Client: The target is an acylphosphatase from Armatimonadota: MTGYRIVVRGQVQGVGFRAFVYREATYVGLRGRVWNRSDGGVEIVAYAEGPSTLDSFVVRLQQGPGRIDSVEVDSHVGEPPSNFDIGPTH

The starting design is a 90-residue minibinder: SFEEKKEELKRRVRERLEERGIKVKSVDVDAYGPEEKDGKIYALLMFLIVEKEDGGELIAHIYIDGDEVEIEVDDEEVKEILEELLEEFR

Predicted complex (target, then binder):
């Protein structure tokens, strides 16, 4: 599977952004996790069969609540979880 | 307001868990798409994230669709607490 680490910065905590990410990720069938960062951003680790699904998902993040100031995307290597869920702040 | 309801829910959940001897590090809530009709919430996707002092975590998925409220959480005590608290939330 292809894995991305995505860091979203802006006014994205406390506005429903993680719940939006959960809905979009589960609709597409991604595996991974989303959480608030202690520095004020939101971090996503997401896995899909190929990069085109993840690239489309990254574009759709702009439809979420709040205000996005930046989106950083990096390749991520790891063990995909069985589903997609929200996690605690870290 | 909806924001006030979210803060009250966080406070009441912590309170109920601590009454049962469960030490709570944090309670967080994220919610997407609250829709109201006649002063009642008819649609909502909400997550309650509890982090325990011992490092355990619980994530409750809360769905409101019309008159139905669904709570998915892997803890019967948290589920019972939420069932009682969400009666007042609406």
């Amino acid at each position: 599977m292809t894995g991305y680490r995505i860091v979203v910065r802006g006014q994205v905590q406390g506005v429903g952004f993680r719940a939006f990410v959960y809905r979009e990720a589960t609709y597409v069938g991604l595996r991974g996790r989303v959480w608030n960062r202690s520095d004020g951003g939101v971090e996503i680790v997401a896995y899909a069969e190929g990069p085109s699904t993840l690239d489309s998902f990254v574009v759709r993040l702009q439809q979420g609540p709040g205000r996005i100031d930046s989106v950083e995307v990096d390749s991520h290597v790891g063990e995909p979880p069985s589903n997609f869920d929200i996690g605690p702040t870290h | 307001s909806f924001e006030e309801k979210k803060e009250e829910l966080k406070r009441r959940v912590r309170e109920r868990l601590e009454e049962r001897g469960i030490k709570v590090k944090s309670v967080d809530v994220d919610a997407y798409g609250p829709e109201e009709k006649d002063g009642k919430i008819y649609a909502l996707l909400m997550f309650l994230i509890v982090e325990k002092e011992d490092g355990g975590e619980l994530i409750a998925h809360i769905y409101i669709d019309g008159d139905e409220v669904e709570i998915e959480v892997d803890d019967e005590e948290v589920k019972e607490i939420l069932e009682e608290l969400l009666e007042e939330f609406r």

How does it sit on the target?

Consultant: It lays a β-sheet against a target helix and the neighboring strand and loops. On the binder's first strand, D28 and D30 form salt bridges with target R18, and Y32 rests farther along that helix. From its third strand, L45 meets target R23, F47 covers target A19, Y22 and I86, and I49 meets target I86 and P88. Its fourth strand adds polar contacts through E57 and H61. All structures and binding effects here come from scored predictions of the complex, not from measurements.

Client: The first step is Y32→F/I59→S/I64→R/V73→D. Y32 lies against target A19, F20, R23 and P65, I59 grazes target D85, I86 and G87, and the others make no lasting contact.

Consultant: It ranks lower, so the starting design remains the baseline, our best so far. F32 keeps the same partners, S59 grazes only target D85, and binder E51 gains contact with target P88. These small shifts don't identify a cause.

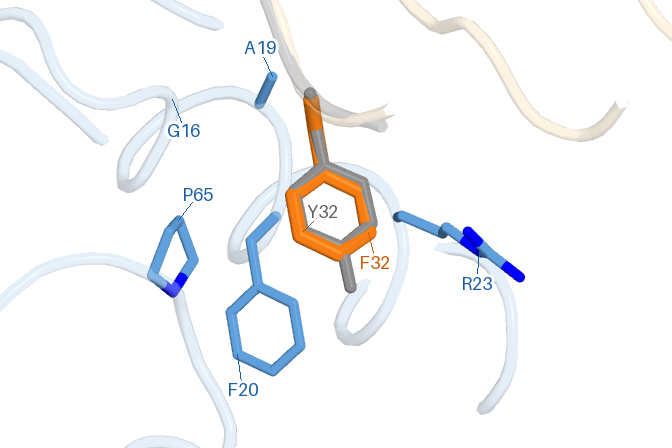
Y32→F beside target A19, F20, R23 and P65, with the old side chain gray, the new one orange and target residues blue. Only one of the repeated predictions is pictured each time, with dashes for its possible hydrogen bonds; only those that persist from model to model count as bonds in the text.

Client: What about E57→R/I59→R/G66→D/E68→D? E57 pairs with target R33 and touches target P88, I59 lies nearby, and G66 and E68 are off the interface.

Consultant: Predicted affinity decreases sharply, and no reliable binding mode emerges. Replacing an acid with arginine beside target R33 plausibly turns attraction into repulsion, though that substitution isn't isolated.

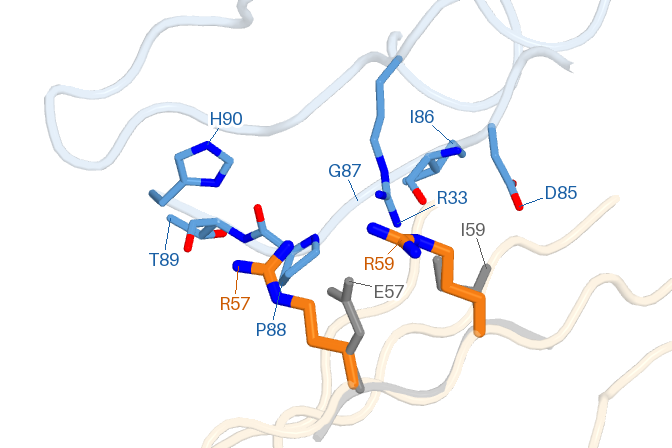
E57→R/I59→R overlaid on the baseline pose, near target R33, D85 and P88.

Client: And V29→Y/Y32→L/E51→K/I59→K? Besides the Y32 ring and I59, this replaces V29 and E51, which brush target R18 and P88 respectively.

Consultant: It is far inferior by the score, and its placement is uncertain. Losing the flat ring or adding positive charges near an arginine-rich surface could contribute.

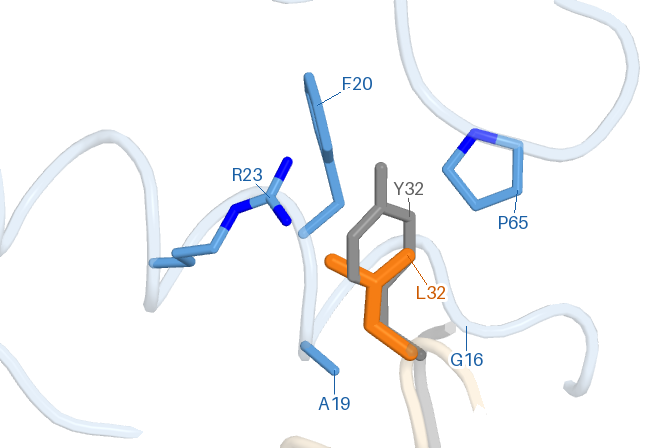
Y32→L with target A19, F20, R23 and P65.

Client: What does V13→A do? V13 is in the binder's first helix, without steady target contact.

Consultant: Predicted affinity increases, and this becomes the baseline. A13 doesn't engage the target either, but binder E51 now rests on target P88. A smaller side chain might let the helix and sheet settle differently, although the E51 contact also appeared in the first step, so it is no guarantee.

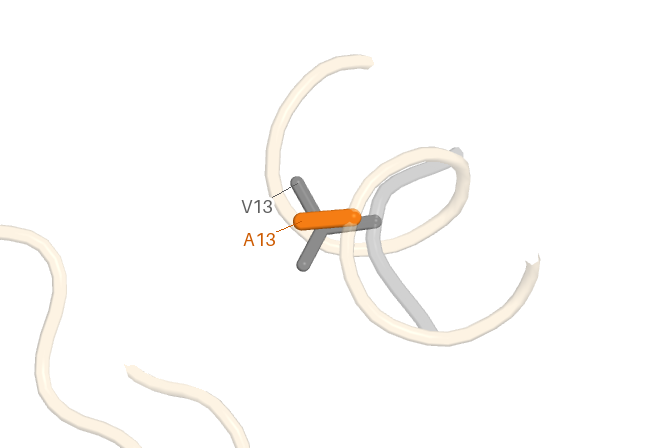
V13→A, with no target residue close enough to draw.

Client: Next is D30→W/A31→N/H61→M/Y63→V. D30 hydrogen-bonds to the backbone of target G16, R18 and A19, and A31 skims that region. H61 hydrogen-bonds to target Y22 and D85, and Y63 to target Y22.

Consultant: This is expected to be a much weaker binder, with no dependable pose. It removes polar anchors on two strands, and tryptophan is probably too bulky for the aspartate's place.

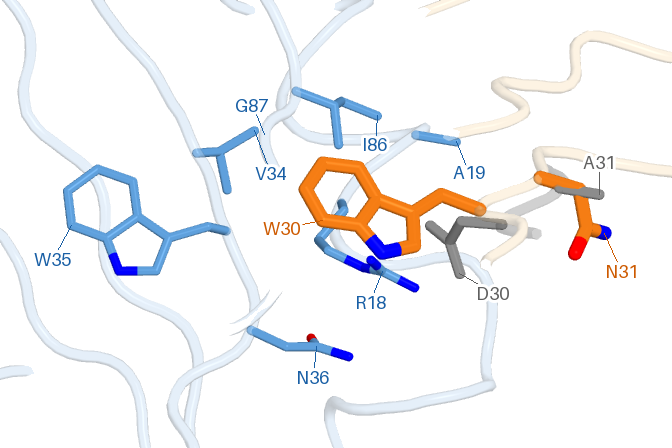
D30→W/A31→N overlaid on the baseline pose, near target R18, A19 and I86.

Client: How about D28→V alone? D28 has the salt bridge to target R18.

Consultant: It ranks far lower, and the complex is no longer confidently placed. Valine suits a strand but cannot pair with arginine, which suggests that the charge matters.

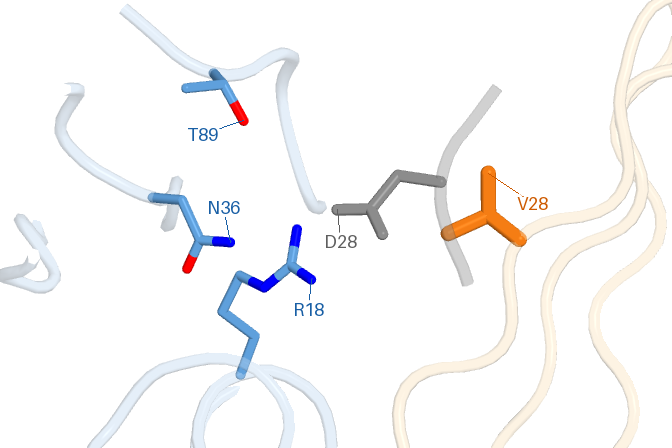
D28→V with target R18, N36 and T89.

Client: And D28→W, replacing the same salt bridge with a large ring?

Consultant: That too is predicted to diminish binding greatly, leaving the pose unresolved. Tryptophan can stack on arginine, but apparently neither a small nor a large hydrophobic group replaces this carboxylate.

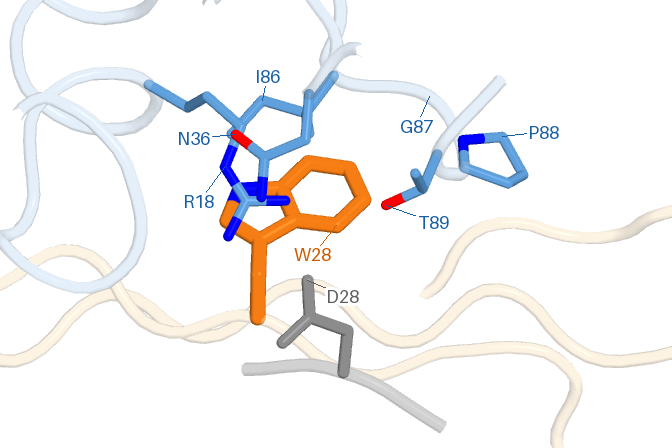
D28→W overlaid on the baseline pose, near target R18, N36 and T89.

Client: What happens with D65→N/E68→D/E70→K/E83→R? These sit on the binder's fourth and fifth strands and second helix, none in steady contact with the target.

Consultant: The design ranks higher, and all four enter the baseline. The new residues also stay off the interface, so contacts don't explain the gain. The binder becomes less negative, which might ease repulsion on its acidic surface.

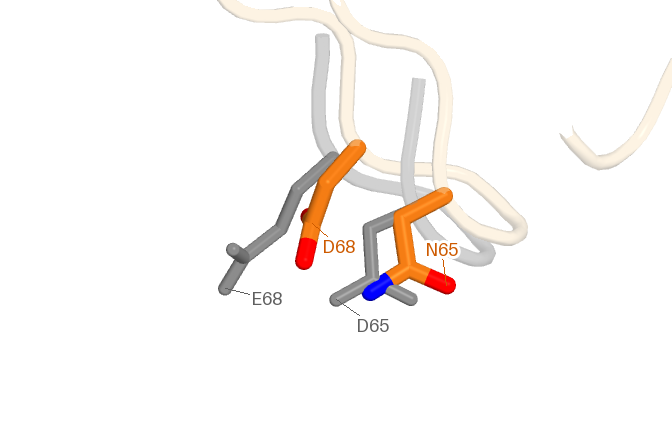
D65→N/E68→D, with no target residue within drawing range.

Client: Then F89→I, at a position in the second helix that doesn't engage the target?

Consultant: Predicted affinity is essentially unchanged, so the baseline keeps F89. I89 makes no lasting contact either, and either hydrophobic residue seems acceptable.

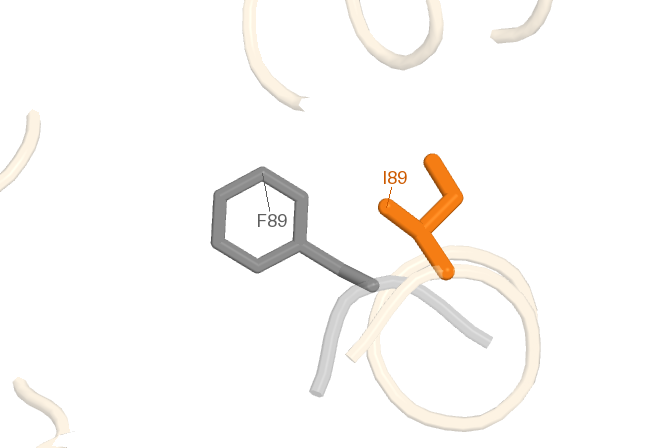
F89→I, with no target residue near enough to show.

Client: D30→E lengthens the acid that holds target R18 and the backbone around it. How does that fare?

Consultant: Predicted affinity decreases steeply. E30 keeps the salt bridge, bonds to the backbone of target F17, R18 and A19, and touches target I86, while binder Y32 gains a hydrogen bond to target R23. The backbone bond to target G16 is lost, but the contacts hardly explain so large a drop. Backbone amides at the start of a helix welcome a carboxylate, and aspartate's shorter reach may place it there with less strain.

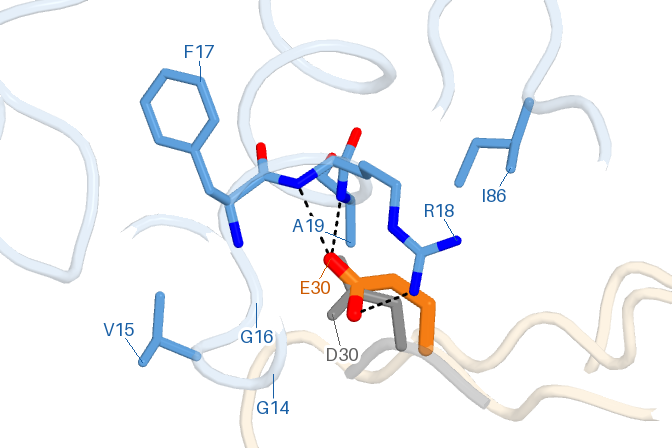
D30→E with target G16, F17, R18, A19 and I86.

Client: What about Y32→A, removing the ring that lies on target A19, F20, R23 and P65?

Consultant: It is expected to be a weaker binder. A32 only grazes target A19 and R23, so lost packing is the likely cost. The penalty is smaller than for the single substitutions at binder D28 or D30.

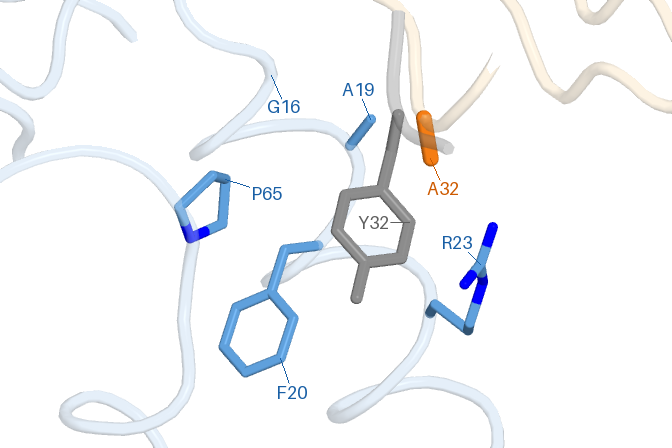
Y32→A facing target A19, F20, R23 and P65.

Client: Now V29→I/E57→D/I59→P/R83→E. E57 bridges to target R33, V29 and I59 touch the target lightly, and R83 has no steady contact.

Consultant: This ranks far below the baseline. D57 still meets target P88 but loses the salt bridge, P59 rests on target D85, and the other two positions change no contacts. The shorter acid may not reach, and proline may distort the strand, since it lacks the backbone hydrogen used in sheet pairing.

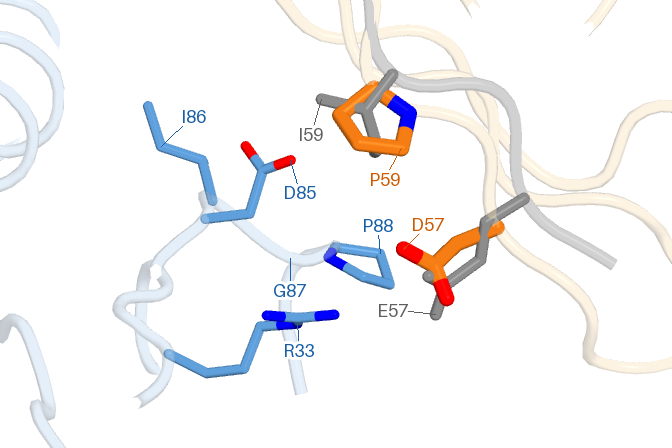
E57→D/I59→P with target R33, D85 and P88.

Client: And D30→N/A31→S/F47→K/I59→M? D30 holds target R18, F47 covers target A19, Y22 and I86, and the other two make glancing contacts.

Consultant: Predicted affinity decreases greatly, with no trustworthy pose. Neutralizing the aspartate and putting a charge on a hydrophobic patch are both plausible causes, but this step can't separate them.

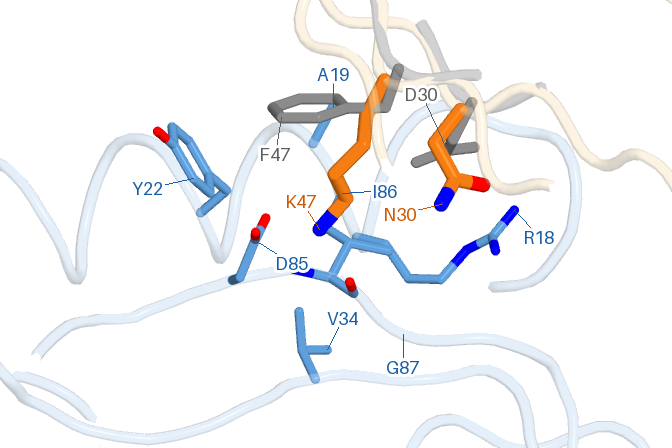
D30→N/F47→K overlaid on the baseline pose, near target R18, A19, Y22 and I86.

Client: How does K6→E/L44→A/V78→L/F89→I compare? K6, in the first helix, brushes target G14, and the rest are off the interface.

Consultant: It is predicted to boost binding and becomes the baseline. None of the new residues holds a target contact, so the effect may be indirect, perhaps through the binder's own packing. F89→I was neutral alone, which points to the other substitutions or to their combination.

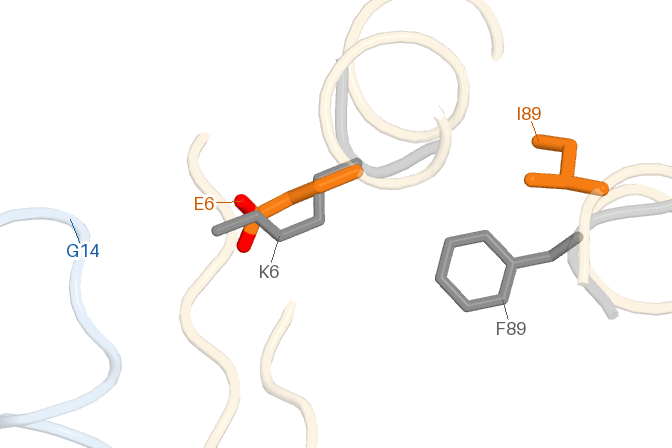
K6→E/F89→I, with target G14.

Client: Next, Y32→E/I59→V/H61→F/N65→D. Y32 covers its patch around target F20, H61 bonds to target Y22 and D85, I59 touches lightly, and N65 has no steady partner.

Consultant: By the score it is far inferior. E32 gains a salt bridge to target R23 but keeps packing only with target F20. F61 still lies on target Y22 without either hydrogen bond, V59 grazes target I86, and D65 stays clear. The new charge pair apparently cannot repay those losses.

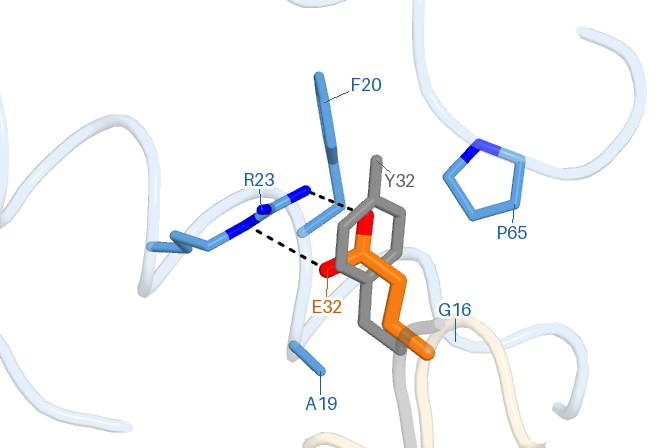
Y32→E near target A19, F20, R23 and P65.

Client: What of D28→E/D30→P/I59→A/Y63→Q? Both aspartates pair with target R18, I59 skims target R33, D85 and I86, and Y63 now just brushes target Y22.

Consultant: It ranks much lower, and no convincing complex emerges. Proline removes the carboxylate at binder position 30 and may bend the strand, though the other substitutions could share responsibility.

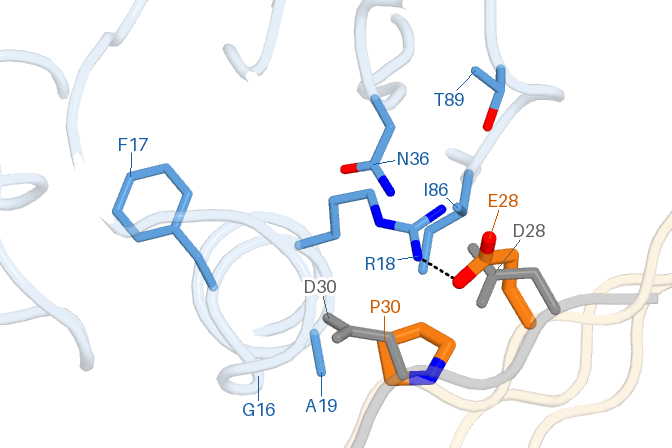
D30→P/D28→E with target G16, F17, R18 and A19.

Client: Which design is best overall?

Consultant: The one carrying K6→E/V13→A/L44→A/D65→N/E68→D/E70→K/V78→L/E83→R/F89→I: SFEEKEEELKRRARERLEERGIKVKSVDVDAYGPEEKDGKIYAALMFLIVEKEDGGELIAHIYINGDDVKIEVDDEELKEILRELLEEIR

It ranks far higher than the start. Its confidently predicted interface keeps the original main contacts and adds binder E51 against target P88, yet none of the substituted residues steadily touches the target.

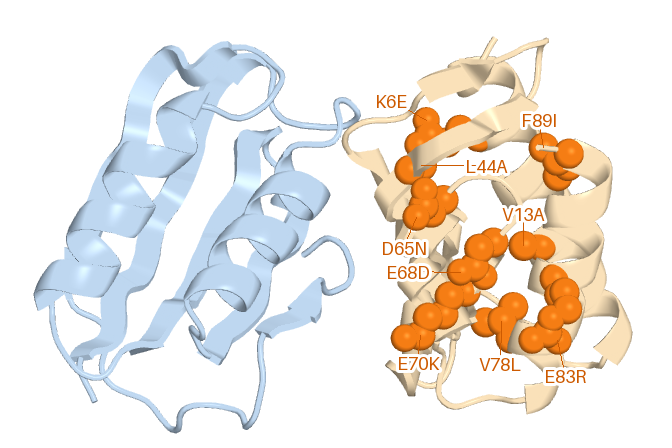
The final complex, with the target pale blue, the binder pale orange and side chains that differ from the start as orange spheres.

Client: So what does this target want from a binder?

Consultant: The predictions favor aspartates at binder positions 28 and 30 facing target R18, with D30 also holding the nearby backbone, and an aromatic ring at binder position 32. Single substitutions support those choices. They also favor keeping the binder's hydrophobic L45, F47 and I49 over the target helix, I86 and P88, its E57 within reach of target R33, and its H61 bonded to target Y22 and D85. That evidence is softer, because L45 and I49 are never varied and the others change only in groups.

The things to avoid are hydrophobic replacements for D28, a longer acid at position 30, trimming away the Y32 ring and, probably, prolines or new positive charges on the binding strands. Predicted gains come from preserving that face and adjusting the scaffold around it.